Designing a nanobody against an Asgard HMA domain

The target was a heavy-metal-associated (HMA) domain-containing protein from the Asgard archaea, possibly just one domain of it. Its binding site spanned helices and the neighbouring loops and strands.

Target sequence: MTKKIQLEISGMSCNGCAASIGRALNQLEGIKEAEASYPKGSVTITFNEKTVSKEKIIETIEGLGYGVKRRNNLLRR

Starting nanobody (VHH): QVQLQESGGGLVQAGGSLRLSCAASGNISSDNTRGWYRQAPGKEREFVAGINRDGIPNYADSVKGRFTISRDNAKNTVYLQMNSLKPEDTAVYYCAVYIRLDRRLGDFRRYWGQGTQVTVSS

The two are predicted to dock like this:
């Protein structure tokens, strides 16, 4: 099943940062489309939730050194 | 394996300062992203600050200008200098490390410390 989410990112300070996030996410198996927007401070991800989890997506962004803001959504572990 | 030990928490009056430390042992290198998170009672754990392999810091909006993350790679330790503390900063603070499992981008494993309590009284 394909799902689309939008995550707010703290620490995205330039277009180069957005490109790095997009590139890392698009390399994950199960990502159909990932678009990071520096002006918006967000990333929009379309993915196959049976292949890649929301937690893995968040861990990928965090592993690059960025924070993921959660509006009523959990920060996993 | 990987072990993280936080220290430096405690009770402090509003407007005060604390410096948290997170010492790491095991297979950890300067290439690993390190971070600080916090969890207040009844709330979800939230991002506070992170520092990547290049030493570039990132902060949650609620702490920018008040908190500073830094790292000492020789000691495998990250620090969180917390200034101008407010009662809403009261939480258990956890450090984290992200270990790359695969050379492909985005394949990380996150490890947590046990947490240190920070209490800010008004």
């Amino acid at each position: 099943m394909t799902k689309k989410i939008q995550l707010e990112i703290s620490g995205m300070s330039c277009n180069g940062c957005a490109a790095s996030i997009g590139r890392a996410l698009n390399q994950l198996e199960g990502i159909k489309e990932a678009e990071a927007s520096y002006p918006k401070g967000s990333v929009t991800i379309t993915f196959n939730e049976k292949t890649v989890s929301k937690e893995k997506i968040i861990e990928t962004i965090e592993g690059l050194g960025y924070g993921v803001k959660r509006r009523n959504n959990l920060l996993r572990r | 394996q990987v072990q993280l030990q936080e220290s430096g928490g405690g009770l402090v009056q509003a407007g005060g300062s604390l410096r948290l430390s997170c010492a790491a042992s095991g297979n950890i290198s300067s290439d690993n992203t390190r971070g600080w998170y916090r969890q207040a009672p009844g709330k979800e754990r939230e991002f506070v600050a992170g520092i990547n392999r290049d030493g570039i810091p990132n902060y949650a909006d609620s702490v920018k200008g008040r908190f500073t993350i830094s790292r000492d790679n020789a000691k495998n330790t990250v620090y969180l200098q917390m200034n101008s503390l407010k009662p809403e900063d009261t939480a258990v603070y956890y450090c984290a490390v992200y270990i790359r499992l695969d050379r492909r981008l985005g394949d990380f494993r996150r490890y947590w410390g046990q947490g240190t309590q920070v209490t800010v009284s008004s």

Nothing was tested in an assay: all structures and effects on binding were a model's predictions. Numbering ran sequentially along each chain, not by an antibody scheme.

At the outset, binder T33, Y98 and F108 lay against target G63, and binder N58 met the loops at target G11 and G65. Binder D107 and R110 formed salt bridges with target K56 and E62, respectively. Each step made replacements in the parent sequence, the best design up to that point, and was judged against it.

Step 1. G106Y replaced a CDR3 glycine whose backbone hydrogen-bonded to target T60. The modelled interface improved, and the replacement was kept. The tyrosine rested on target A24, Q27 and L64, and binder F47 gained contact with target S10. A side chain here probably covered helix surface that glycine had left bare.

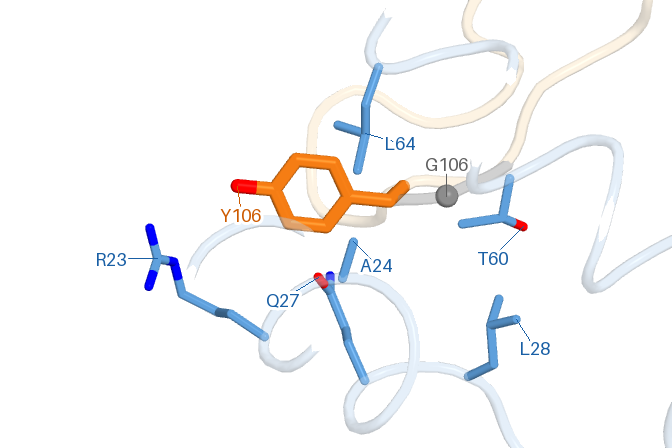
G106Y, with the old side chain in gray, the new one in orange, and target residues including A24, Q27, T60 and L64 in blue. These views use one predicted model apiece and draw its polar contacts as dashes; the discussion ignores those that don't recur across predictions.

Step 2. N58H changed a CDR2 asparagine that touched target G11 and Y66 and hydrogen-bonded to the G65 backbone. Predicted binding was about the same, so the parent sequence stayed. Histidine touched all three residues but hydrogen-bonded instead to Y66 and the G11 backbone, apparently an even trade.

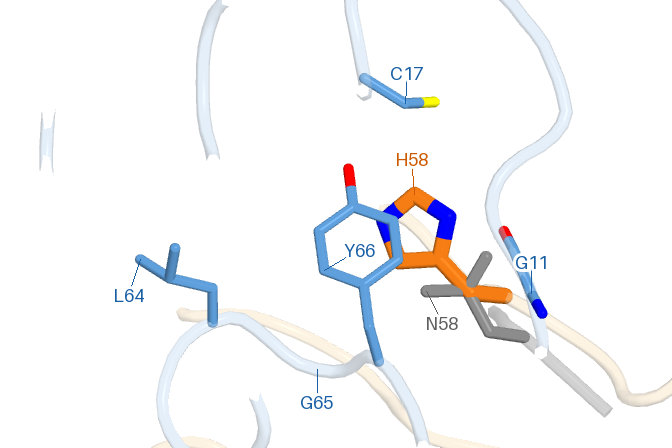
N58H beside target G11, G65 and Y66.

Step 3. N58E in CDR2 came with Y98V and F108I in CDR3. N58 had met the target loops, Y98 target E59, E62 and G63, and F108 target K56, T60 and G63. The modelled interface deteriorated sharply, and the set was dropped. No reliable pose emerged. Shrinking two aromatic residues may have removed important packing, but no replacement could be blamed individually.

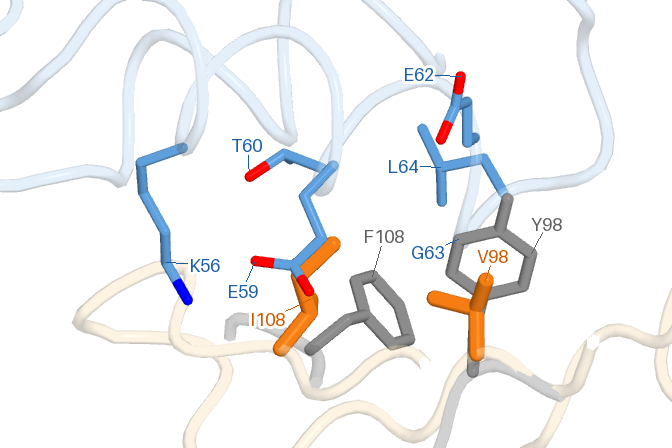
F108I and Y98V overlaid on the parent pose, near target K56, T60, E62 and G63.

Step 4. Y98F removed the hydroxyl from the CDR3 tyrosine that hydrogen-bonded to target E62 and lay against E59, E62 and G63. The prediction hardly moved, and the parent sequence was retained. Phenylalanine still covered target E62 and G63, suggesting that the hydrogen bond was dispensable.

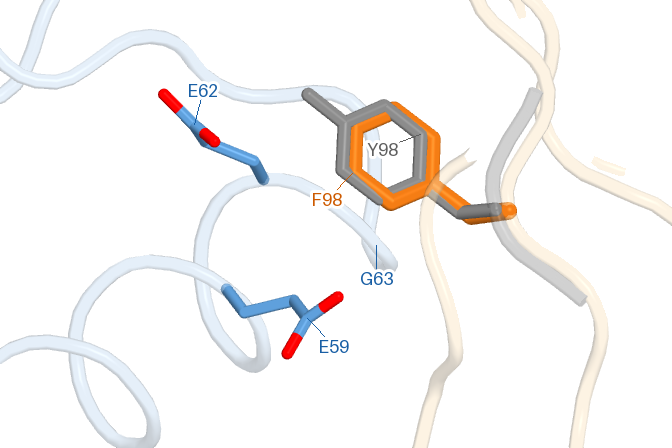
Y98F beside target E59, E62 and G63.

Step 5. T33E, Y98E and R104E introduced three glutamates. In CDR1, T33 had hydrogen-bonded to the target G63 backbone; in CDR3, Y98 had bonded to target E62 and R104 had grazed Q27. The combination was predicted to impair binding severely and was discarded. It could not be placed confidently, perhaps because the added negative charge faced target E59 and E62.

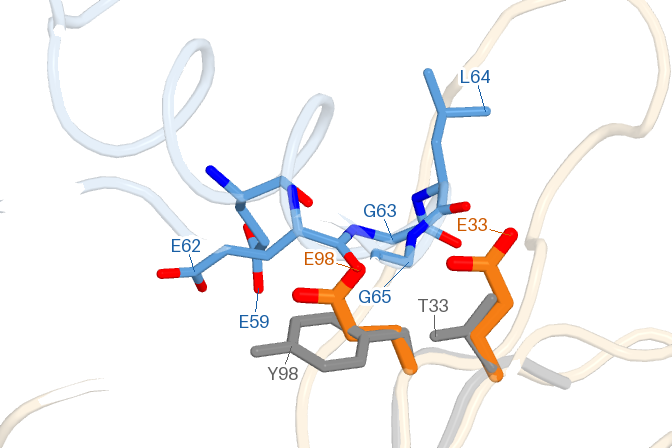
T33E and Y98E overlaid on the parent pose, near target E59, E62 and G63.

Step 6. N58H and Y98F, at the positions facing target G11 and E62, were combined with D107Y, which replaced the CDR3 salt-bridge partner of target K56. The modelled interface improved, and all three were carried forward. H58 and F98 repeated their earlier contacts, while Y107 lay against target L28 and K56. Since the first two had been neutral separately, D107Y was the likeliest contributor, although a joint effect remained possible.

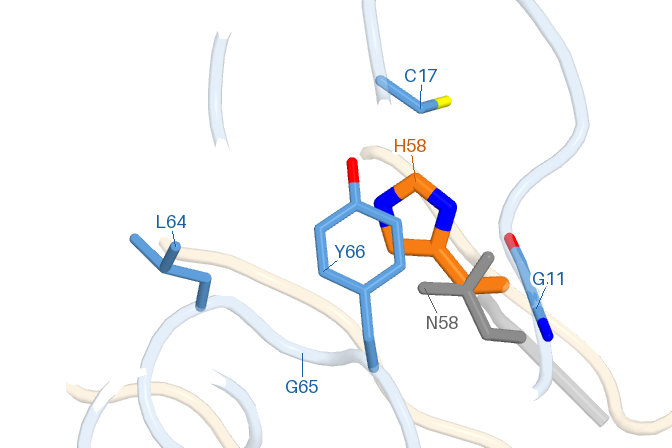
N58H within the triple replacement, beside target G11, G65 and Y66.

Step 7. T33N altered the CDR1 threonine that sat on target G63 and hydrogen-bonded to its backbone. Predicted binding fell steeply, so threonine stayed. Asparagine made the same contacts, which therefore did not explain the loss. Threonine's branched shape may have mattered.

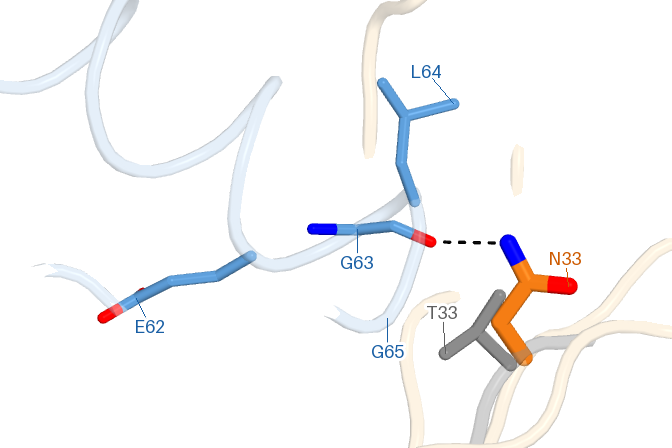
T33N beside target E62, G63, L64 and G65.

Step 8. G50D added an acidic side chain where a CDR2 glycine had only brushed target G65. The modelled interface deteriorated greatly, and glycine was retained. No dependable pose was found; there was plausibly too little room for a side chain.

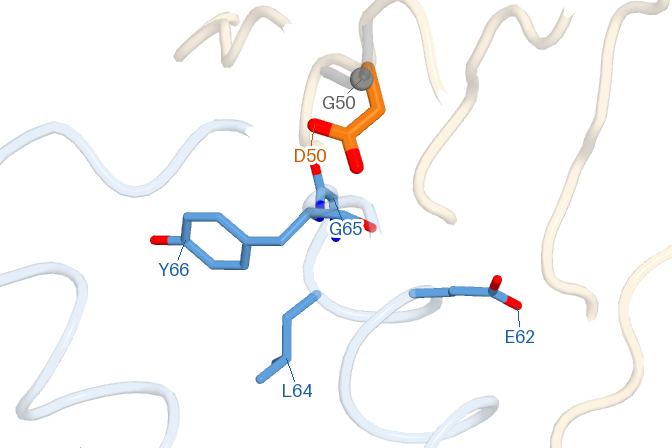
G50D overlaid on the parent pose, near target E62, G65 and Y66.

Step 9. N52Q lengthened a CDR2 asparagine that lightly touched target L64. It was predicted to impair binding heavily and was not kept. The pose became uncertain. Because the amide group was preserved, the extra length was the likely difficulty.

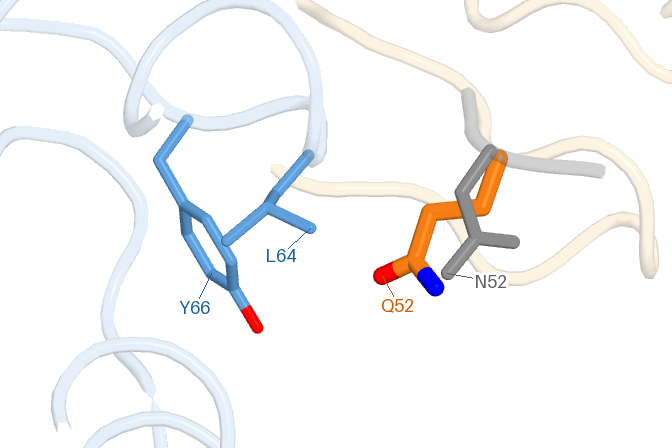
N52Q overlaid on the parent pose, near target L64 and Y66.

Step 10. F98S, R104L and Y106T all changed CDR3. F98 had covered target E62 and G63, R104 had grazed Q27, and Y106 had met A24, Q27, T60 and L64. A large deterioration of the modelled interface left the parent sequence in place. The variant had no trustworthy pose, possibly because two rings were lost together.

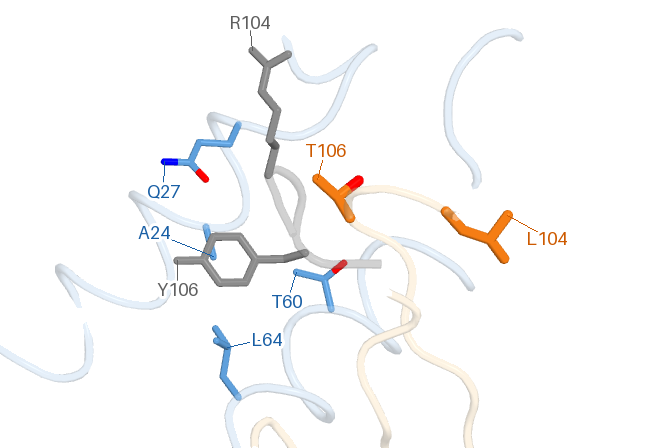
Y106T and R104L overlaid on the parent pose, near target A24, Q27, T60 and L64.

Step 11. Y107H put a smaller ring at the CDR3 position touching target L28 and K56. Predicted binding held level, and tyrosine stayed. Histidine touched only K56, while binder F108 gained contact with target E59, so reaching L28 seemed inessential.

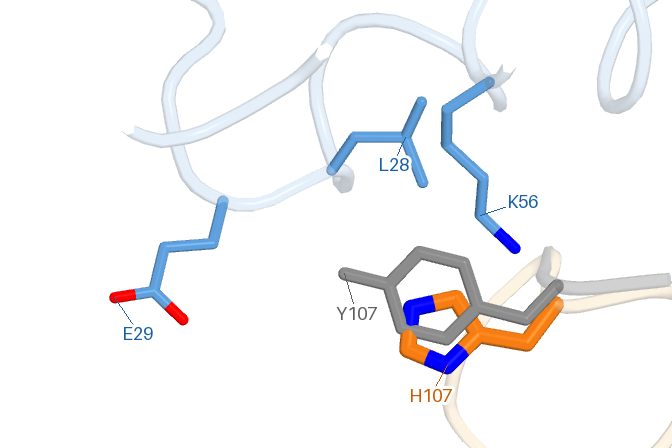
Y107H beside target L28, E29 and K56.

Step 12. G50Y, N52H and Y59F in CDR2 accompanied F98I in CDR3. G50 and N52 had skimmed target G65 and L64, Y59 had shared a backbone hydrogen bond with target G11, and F98 had covered E62 and G63. The modelled interface deteriorated badly, and none was kept. No pose was reliable. Crowding at binder position 50 would fit step 8, though any of the four could have contributed.

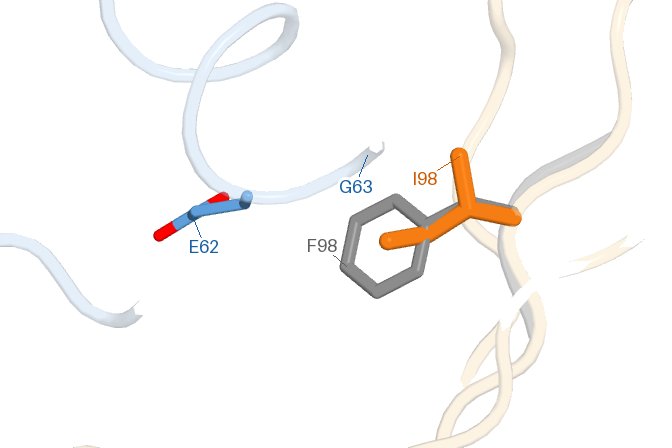
F98I overlaid on the parent pose, near target E62 and G63.

Step 13. G50R placed a long, positive side chain at the CDR2 glycine beside target G65. This was predicted to impair binding greatly and was rejected. The complex could not be modelled confidently. With both charges now disfavoured here, lack of space was a likelier cause than electrostatics.

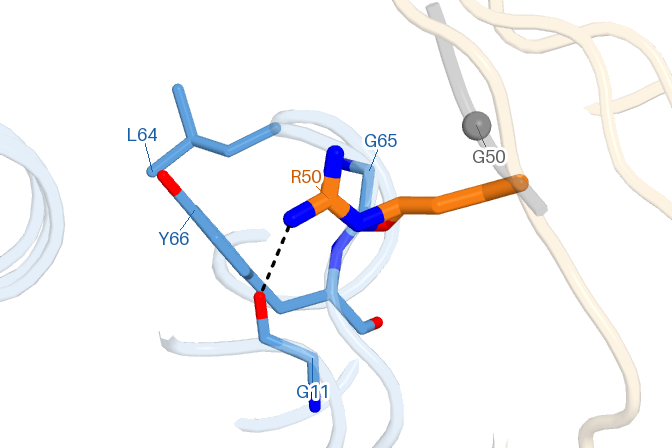
G50R overlaid on the parent pose, near target G11, G65 and Y66.

Step 14. S29G removed a CDR1 side chain that had no lasting contact with the target. The modelled interface improved, and glycine entered the parent sequence. It made no stable contact either, so the gain was unexplained, though extra backbone freedom might have helped the loop settle.

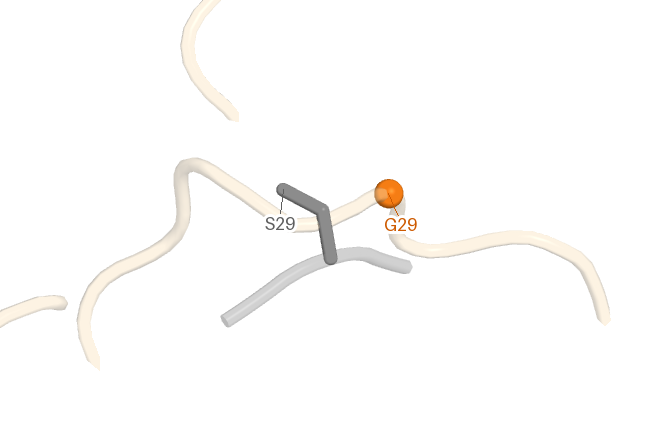
S29G, with no target residue near enough to draw.

Step 15. G55D and I56T in CDR2 were made with R109K in CDR3; none of the old residues had consistently touched the target. Predicted binding dropped sharply, and the set was abandoned. With no dependable pose, contacts offered no explanation; altered loop shape was one possibility.

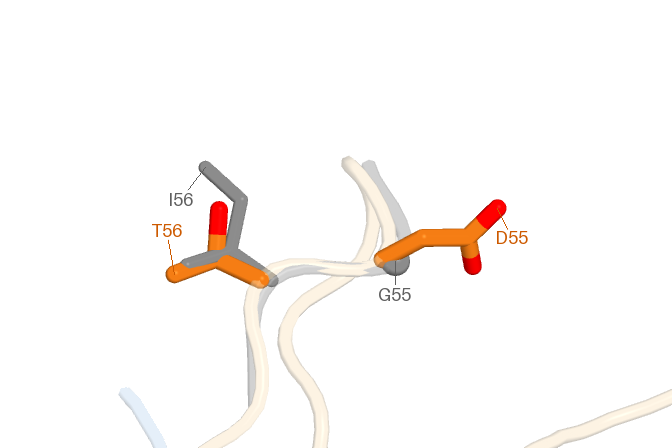
I56T and G55D overlaid on the parent pose, with no target residue in range.

Step 16. F98L exchanged the CDR3 ring over target E62 and G63 for a branched aliphatic chain. The modelled interface deteriorated, and phenylalanine stayed. Leucine touched the same two residues, but a flat ring probably fitted better over the backbone that a glycine leaves exposed.

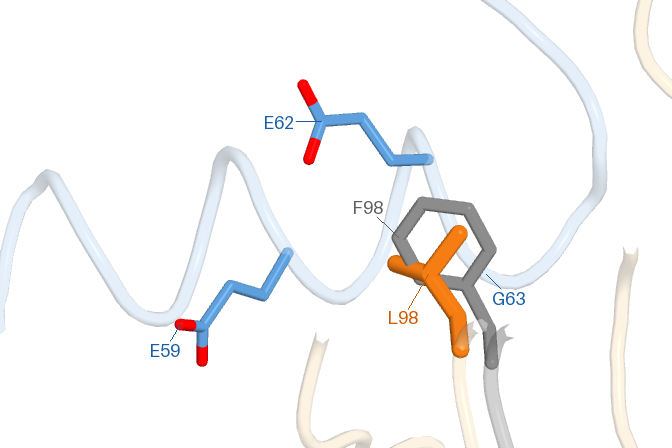
F98L beside target E59, E62 and G63.

Step 17. G55D in CDR2 was joined by I99L, R103G and L105K in CDR3. Among the old residues, only L105 had reached the target, faintly, at Q27. The set was predicted to improve binding, and all four were adopted. None held a steady contact, but binder Y107 gained a hydrogen bond to the target E29 backbone, suggesting a CDR3 adjustment. Credit could not be divided, although G55D alone now seemed unlikely to explain step 15.

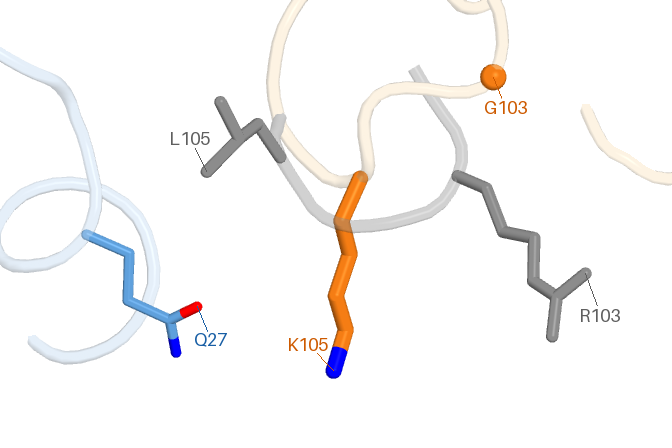
L105K and R103G, shown with target Q27.

Step 18. Y106N replaced the CDR3 tyrosine lying on target A24, Q27 and L64. The modelled interface was comparable, so the parent sequence stood. Asparagine kept the A24 contact and the backbone hydrogen bond to target T60, and added a hydrogen bond to Q27 that may have offset the lost packing.

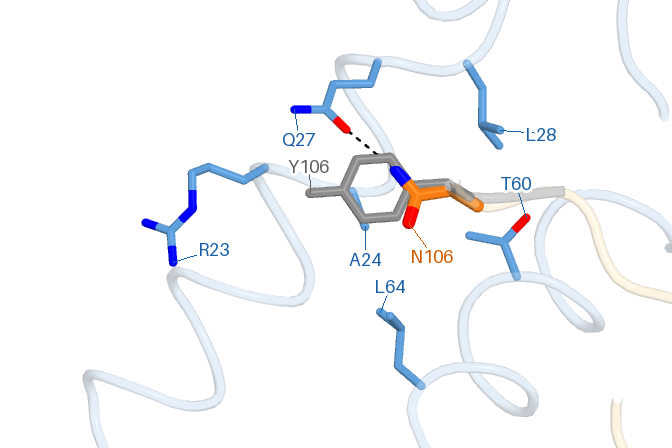
Y106N beside target A24, Q27, T60 and L64.

The best design came from step 17 and carried S29G, G55D, N58H, Y98F, I99L, R103G, L105K, G106Y and D107Y. Its predicted binding was far better than that of the starting nanobody, with moderate confidence in the modelled interface.

Final sequence: QVQLQESGGGLVQAGGSLRLSCAASGNIGSDNTRGWYRQAPGKEREFVAGINRDDIPHYADSVKGRFTISRDNAKNTVYLQMNSLKPEDTAVYYCAVFLRLDGRKYYFRRYWGQGTQVTVSS

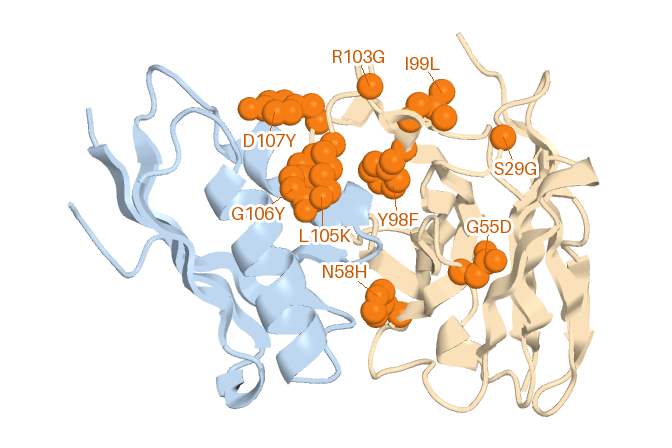
The final complex, with the target in pale blue, the binder in pale orange and side chains differing from the start as orange spheres.

Overall, the predictions favoured a binder that closed around target G63, with threonine at 33, an aromatic ring at 98, and the original F108, which was never replaced alone. Nearby, binder R110 paired with target E62 and framework F47 covered target S10 and G65 to G67, though neither was varied. At 58, histidine or asparagine supplied hydrogen bonds to the target loops. Position 106 did best with a side chain reaching target A24 and Q27, whether tyrosine or asparagine, and 107 accepted tyrosine or histidine against target K56. Glycine at 29 was favoured despite making no steady contact.

The predictions argued against adding a side chain at binder G50, lengthening N52, placing asparagine at 33 or giving up the ring at 98. More tentatively, they also disfavoured clustering acidic residues opposite target E59 and E62.